A nanobody against a DUF2188 domain, edit by edit

The target was a DUF2188 domain-containing protein from Salinisphaera, possibly just one domain of it: MSPAEFPEPEVAFWVHETHRLASGGSLTTFAAGPFDQPEEAKQARQQLHAAEPGRNLHCAEHRIYE

The starting nanobody (VHH) was: QVQLVESGGGSVQAGGSLRLSCAASGQTRSIALLGWFRQAPGKEREGVAALIKMGGETYYADSVKGRFTVSLDNAKNTVYLQMNSLKPEDTALYYCAAGKRFIGNPLSEGQYDYWGQGTQVTVSA

Folding the sequences together gives this model.
């Protein structure tokens, strides 16, 4: 029985969106997630980008224990 | 699996307030998205409010913005919908919903995996 059956600290992958504010700052929001694998987040980002190419989207890893 | 039980529905006069509750149980750590939906007779079910559990971002339908507030009590695994300045048009069966993830609009019912049975809200003129 391998160690892979025991949980490691859980991480999740998200797609973030950065919005420019009228004040000149920026705001980052979640656009998709959470995903178990980084490739799932990448594909979700590509899907959202294809639908709306002007969105400022990027993938990020987050720890679930918060 | 996740179970959702709504409560707090009832009848109220226009201008009044109600607070809906939705208690979540089961594998609640898998929940990433919480939402409230409503369905009036003869209409399609529509998204009312949503909350992303990580970070606490909220989303509202234009028809309820400024009047309704969604919130989460993590300790109780309970999501609330505070409904103020109620109108007869808010009369509907209100559903709590939860999703394990989302892609796209948090107010779209396709983003949700688990649903409660609904609680009736009736607003009289």
């Amino acid at each position: 029985m391998s160690p892979a059956e025991f949980p490691e600290p859980e991480v999740a992958f998200w797609v973030h969106e950065t919005h420019r504010l009228a004040s000149g700052g920026s705001l980052t929001t979640f656009a998709a997630g959470p995903f178990d694998q980084p490739e799932e987040a990448k594909q979700a980002r590509q899907q959202l980008h294809a639908a709306e190419p002007g969105r400022n989207l990027h993938c990020a890893e987050h720890r679930i224990y918060e | 699996q996740v179970q959702l039980v709504e409560s707090g529905g009832g009848s109220v006069q226009a201008g009044g307030s109600l607070r809906l509750s939705c208690a979540a149980s089961g594998q609640t750590r898998s929940i990433a998205l919480l939402g409230w939906f409503r369905q009036a007779p003869g209409k399609e079910r529509e998204g009312v409010a949503a909350l992303i559990k990580m970070g606490g971002e909220t989303y509202y339908a234009d028809s309820v913005k400024g009047r309704f507030t969604v919130s989460l009590d993590n300790a109780k695994n309970t999501v609330y919908l505070q409904m103020n300045s109620l109108k007869p048009e808010d009369t509907a069966l209100y559903y709590c919903a939860a999703g394990k993830r989302f892609i796209g609009n948090p107010l779209s019912e396709g983003q949700y995996d688990y649903w409660g049975q609904g609680t009736q809200v009736t607003v009289s003129a």

Residues are numbered sequentially along each chain, not by an antibody scheme. The site centred on a target strand running from T28 to A32 and the loop of G33, P34 and F35 that follows it. Nearby lay W14 and H62 on other strands, and A44 and L48 on a helix. The starting binder met this largely nonpolar surface with its three variable loops, CDR1 to CDR3. All structures and outcomes here were computed, and none was measured in a laboratory.

The first step was R29L in the binder's CDR1, where the arginine only grazed target Y65. The variant ranked lower, and the starting design was kept. With leucine, the binder could not be placed reliably on the target. So faint a contact hardly explains the loss, though a positive charge may have been useful near this acidic target.

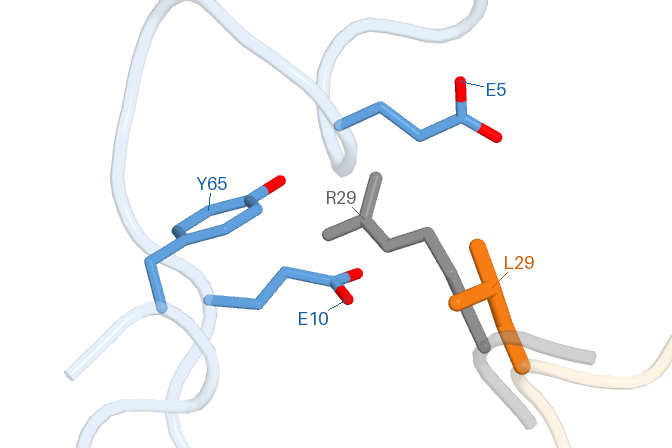
R29L near target E5, E10 and Y65, with the old side chain in gray, the new one in orange and target residues in blue. Only one of the repeated predictions is pictured each time, with dashes for its possible hydrogen bonds; some don't hold up in repeat predictions, and the text doesn't count them.

Next came E57T in CDR2. The glutamate rested against target T29 and hydrogen-bonded to the backbone of F30. This edit was expected to hurt and was dropped. The model gave no trustworthy arrangement of the complex. Threonine is shorter and branches close to its backbone, so it may have been unable to reach the target strand.

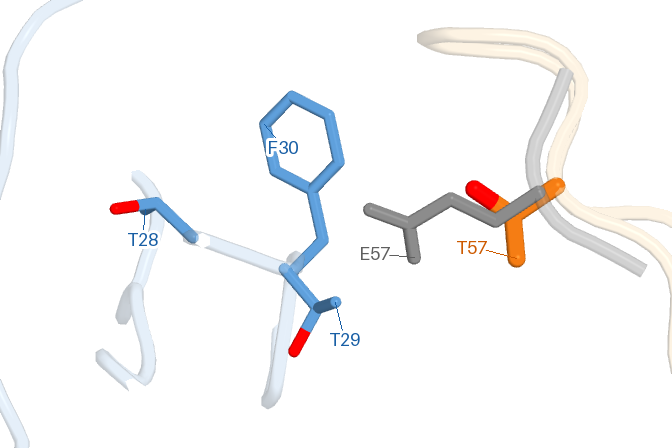
E57T beside target T28, T29 and F30.

R101N changed a CDR3 arginine that lay against target P34 and F35 and formed a salt bridge with E40. Predicted binding was stronger, and the variant became the best design so far. The asparagine packed against G33 and P34, and although the salt bridge was gone, binder G104 gained a backbone-to-backbone hydrogen bond with target A31. The smaller side chain probably let CDR3 settle closer to the strand. An exposed salt bridge competes with water and can be worth less than a close backbone fit.

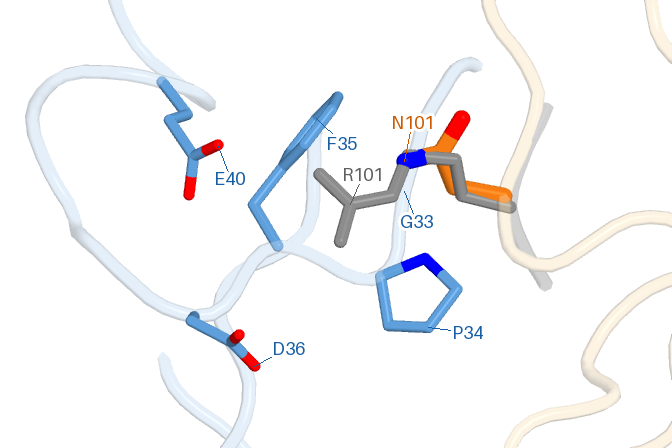
R101N with target G33, P34, F35, D36 and E40.

One position earlier in CDR3, K100L replaced a lysine that just brushed target P34. The design ranked far lower, so lysine stayed. No dependable binding position emerged, and the old contact was too slight to account for that. The lysine may have supported the loop's shape or supplied a favorable charge.

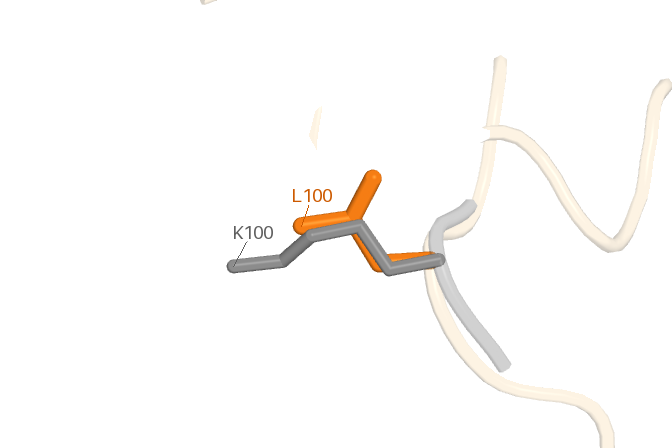
K100L laid onto the earlier design's pose, with no target residue close enough to draw.

The following step, M54E, altered a CDR2 methionine that packed against target W14, F30 and H62. The edit was predicted to be advantageous and joined R101N in the best design so far. Glutamate kept the contacts with W14 and F30 but not with H62, so the contacts alone did not explain the gain. One possibility is that its methylene groups still covered the aromatic rings while its charged tip suited the surrounding water better than methionine had.

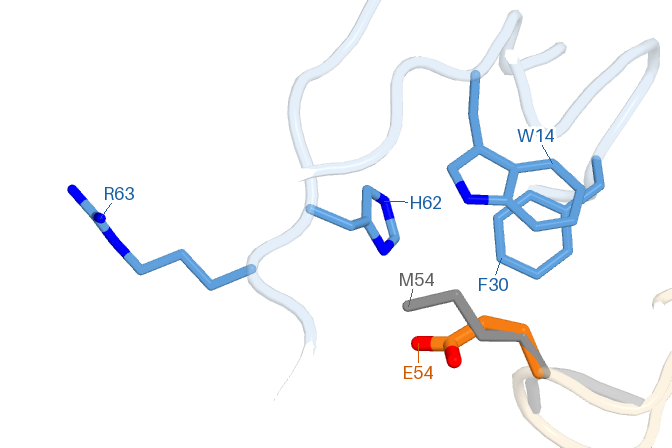
M54E with target W14, F30, H62 and R63.

N101T returned to the CDR3 asparagine that sat against target G33 and P34. Threonine ranked lower, and asparagine was retained. The new residue still touched P34 and even made hydrogen bonds to the backbone of G33 and P34. Extra hydrogen bonds do not guarantee a better interface, and here the branched side chain may have suited the loop's conformation less well.

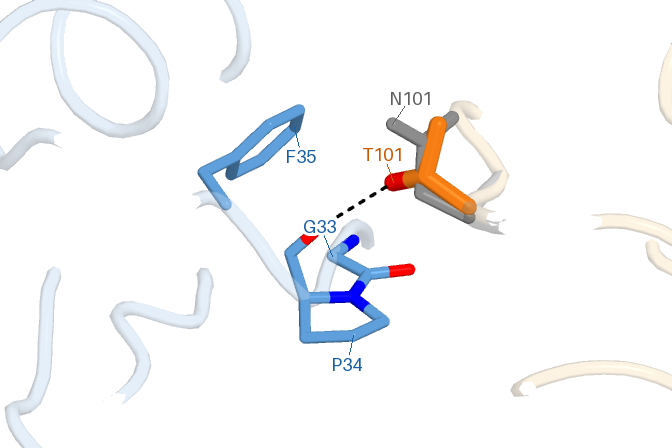
N101T beside target G33, P34 and F35.

I103M changed the CDR3 isoleucine nestled among target A32, F35, A44 and L48, between the strand and the helix. Predicted binding was much weaker, and the edit was discarded. The variant's placement on the target was uncertain. Both residues are hydrophobic, which suggests that shape mattered: compact, branched isoleucine may have filled this hollow in a way that long, flexible methionine could not.

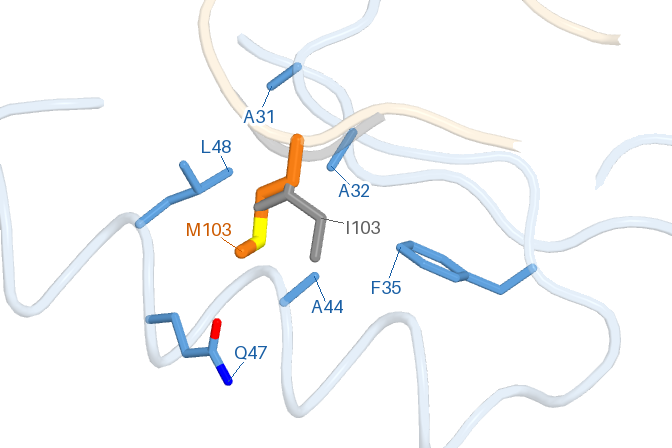
I103M among target A31, A32, F35, A44, Q47 and L48.

Its neighbour was edited in F102L. The binder's phenylalanine lay against target W14, F30, A31 and A32, while its backbone hydrogen-bonded to that of G33. The change was predicted to be severely damaging and was not kept. The model no longer settled on a credible complex. Leucine is nonpolar too, but it probably lacked the broad, flat face needed against the target's aromatic rings.

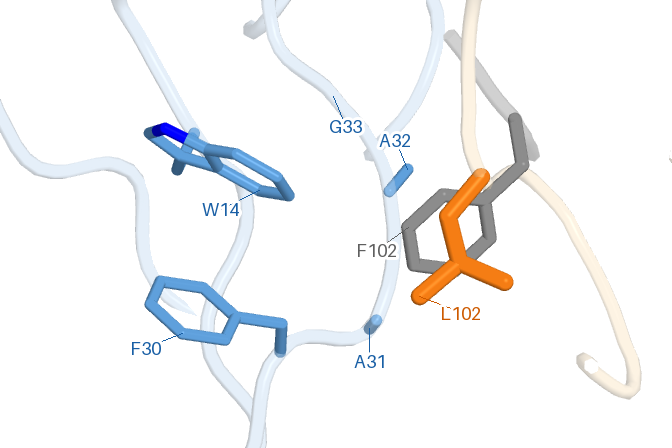
F102L with target W14, F30, A31, A32 and G33.

R29S revisited the CDR1 arginine, which in the best design so far lightly touched target E66, the chain's terminal residue. This variant ranked much lower, leaving arginine in place. It could not be docked with any certainty. Since both a nonpolar and a small polar replacement had fared worse, the arginine's charge or reach seemed to matter more than its slight contact implied.

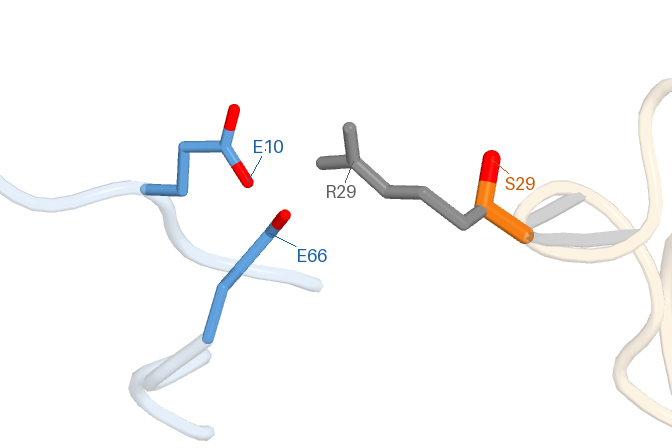
R29S laid onto the earlier design's pose, near target E10 and E66.

G104F put a ring on the CDR3 glycine whose backbone hydrogen-bonded to target A31. It was expected to hurt badly, and glycine was kept. No reliable binding mode was found. Glycine allows close approach and backbone angles that other residues adopt with difficulty, and phenylalanine may have taken away either freedom.

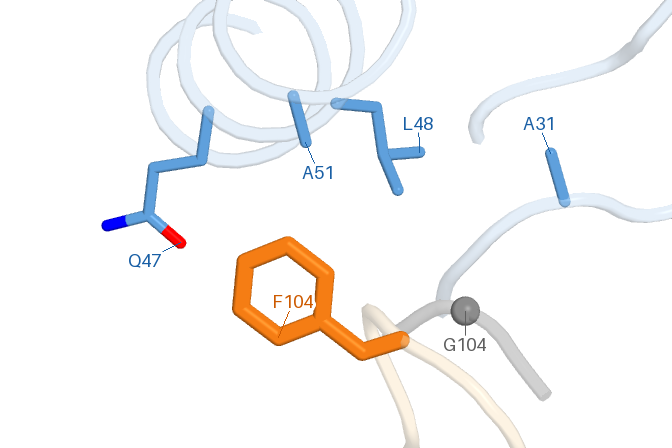
G104F with target A31, Q47, L48 and A51.

E57D shortened the CDR2 glutamate, which now packed against target T29 and F30 and still hydrogen-bonded to the F30 backbone. Predicted binding weakened, so the edit was set aside. Aspartate only skimmed those residues, and the hydrogen bond was lost. The charge was unchanged, which pointed to side-chain length as the likely cause.

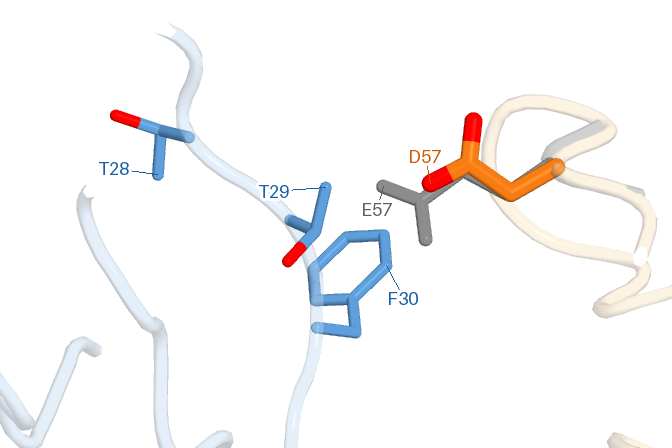
E57D beside target T28, T29 and F30.

Also in CDR2, I52W enlarged an isoleucine that sat against target W14 and F30. The result ranked far below the best design so far and was abandoned. The prediction left the binder's position in doubt. Tryptophan was probably too bulky for a patch already shared with binder E54 and F102.

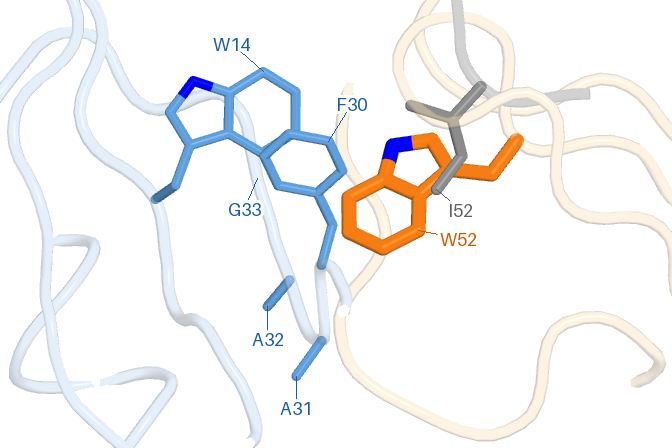
I52W with target W14, F30, A31, A32 and G33.

Q111N trimmed a glutamine late in CDR3 that had no consistent contact with the target. It ranked higher and was carried forward together with M54E/R101N. The asparagine made no lasting contact either, so the interface offered no direct explanation. An indirect effect on how CDR3 folded is possible.

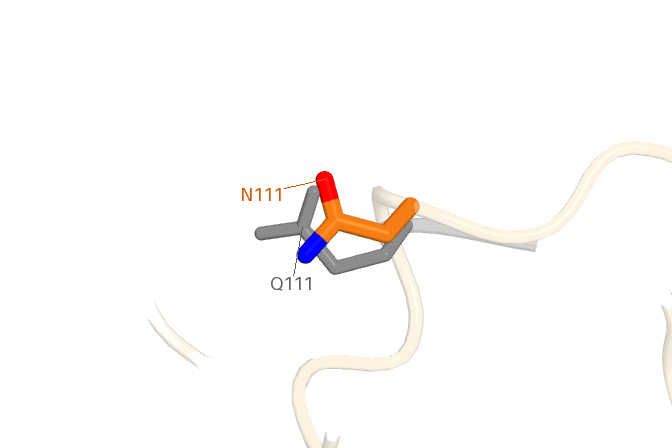
Q111N, with no target residue close enough to draw.

E57F then tried an aromatic side chain in place of the CDR2 glutamate, with its packing on target T29 and F30 and its hydrogen bond to the F30 backbone. The edit was predicted to be tolerated, ranking about level, and glutamate stayed. Phenylalanine packed against F30 alone and made no hydrogen bond. Ring packing may have made up for that loss. Taken with threonine and aspartate, this suggested that reaching F30 mattered more than carrying a charge.

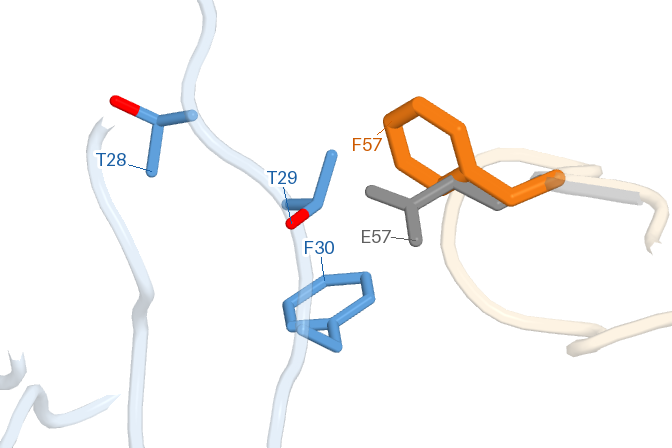
E57F beside target T28, T29 and F30.

L34V shortened a CDR1 leucine that did not regularly touch the target. Predicted binding was essentially unchanged, and the edit was not adopted. Valine likewise stayed clear of the target. A modest swap between nonpolar residues away from the interface presumably disturbed little.

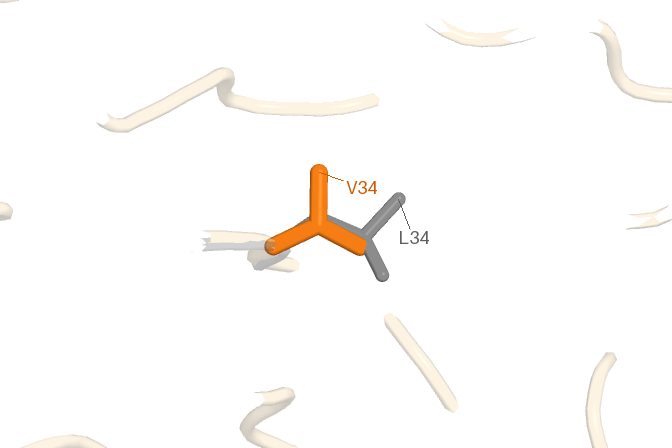
L34V, with no target residue near enough to be shown.

F102I went back to the CDR3 phenylalanine, still lying against target W14, F30, A31 and A32 and paired through its backbone with G33. The ranking fell sharply, and phenylalanine remained. As with leucine, no convincing complex was predicted. This strengthened the inference that a smaller aliphatic side chain could not stand in for the ring.

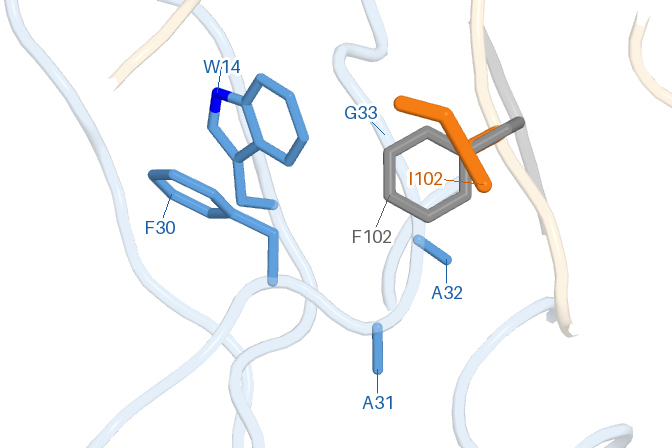
F102I with target W14, F30, A31, A32 and G33.

G104M offered a flexible side chain at the CDR3 glycine that hydrogen-bonded to the backbone of target A31. It was predicted to be highly damaging and was left out. Methionine held no stable contact with the target, and the backbone bond disappeared. With both a rigid ring and a flexible chain faring so poorly, the position probably had little room for a side chain or needed glycine's backbone geometry.

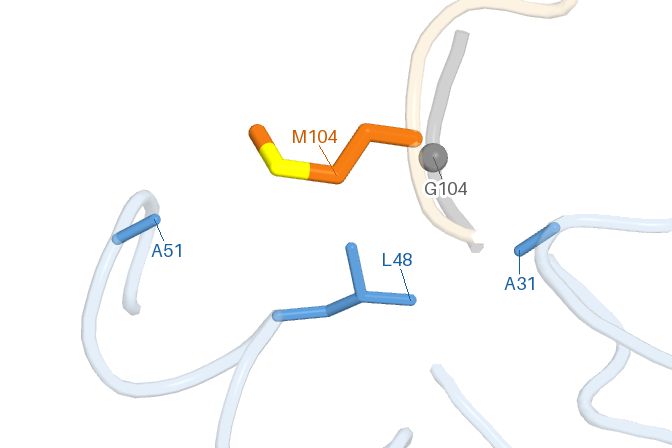
G104M with target A31, L48 and A51.

F102Y added a hydroxyl to the CDR3 ring that packed on target W14, F30, A31 and A32, at the residue whose backbone bonded to G33. Predicted binding was far weaker, and the edit was rejected. The model could not position this variant with confidence. Being aromatic was evidently not enough, and the hydroxyl may have crowded the site or been buried without a partner. All three replacements pointed to a close fit around phenylalanine itself.

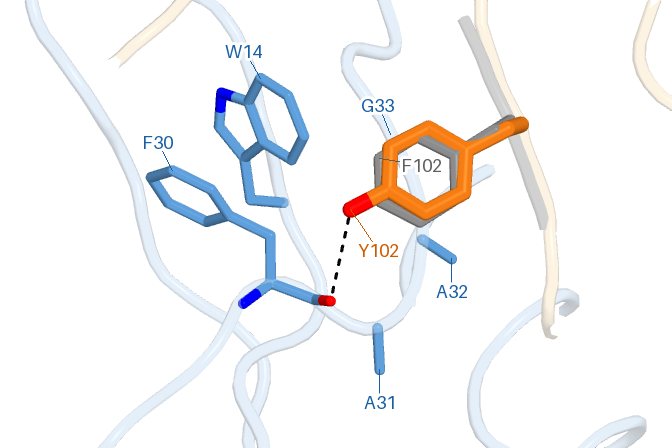
F102Y with target W14, F30, A31, A32 and G33.

The best design overall carried M54E/R101N/Q111N: QVQLVESGGGSVQAGGSLRLSCAASGQTRSIALLGWFRQAPGKEREGVAALIKEGGETYYADSVKGRFTVSLDNAKNTVYLQMNSLKPEDTALYYCAAGKNFIGNPLSEGNYDYWGQGTQVTVSA

It ranked far higher than the start, although its predicted interface was only moderately confident. In this model, binder R29 formed a salt bridge with target E66, and N101 touched F35 as well as G33 and P34. Binder A32 rested on target P34, as it had from the start.

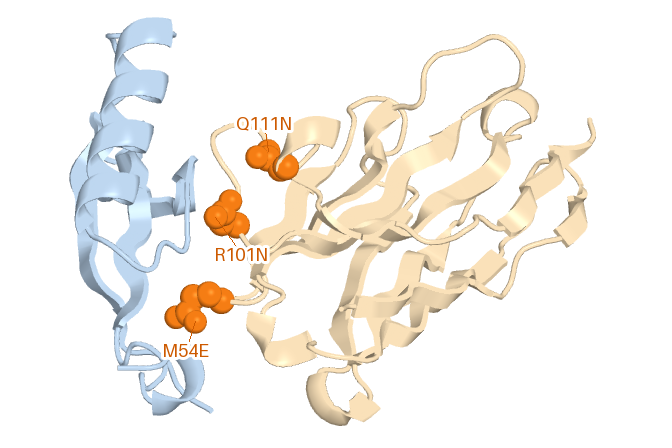
The whole final complex, with the target in pale blue, the binder in pale orange and the side chains that differ from the start as orange spheres.

For this target, the predictions favor a CDR3 that lies close along the strand and loop from A31 to F35. Binder positions 101 to 104 carry that fit: asparagine at 101 against target G33 and P34, phenylalanine at 102 against W14 and F30, isoleucine at 103 in the hollow by A44 and L48, and glycine at 104 for the backbone bond to A31. In CDR2 they favor a compact hydrophobic residue such as isoleucine at 52, glutamate over methionine at 54, and a side chain at 57 long enough to reach target F30, either glutamate or phenylalanine. They also favor keeping binder R29 and K100, and asparagine at 111, although contacts explain these preferences only partly or not at all. They disfavor added bulk at 52 or 104, short side chains at 57, and even conservative-looking swaps at 102 and 103, where exact shape appears to count for more than hydrophobicity alone.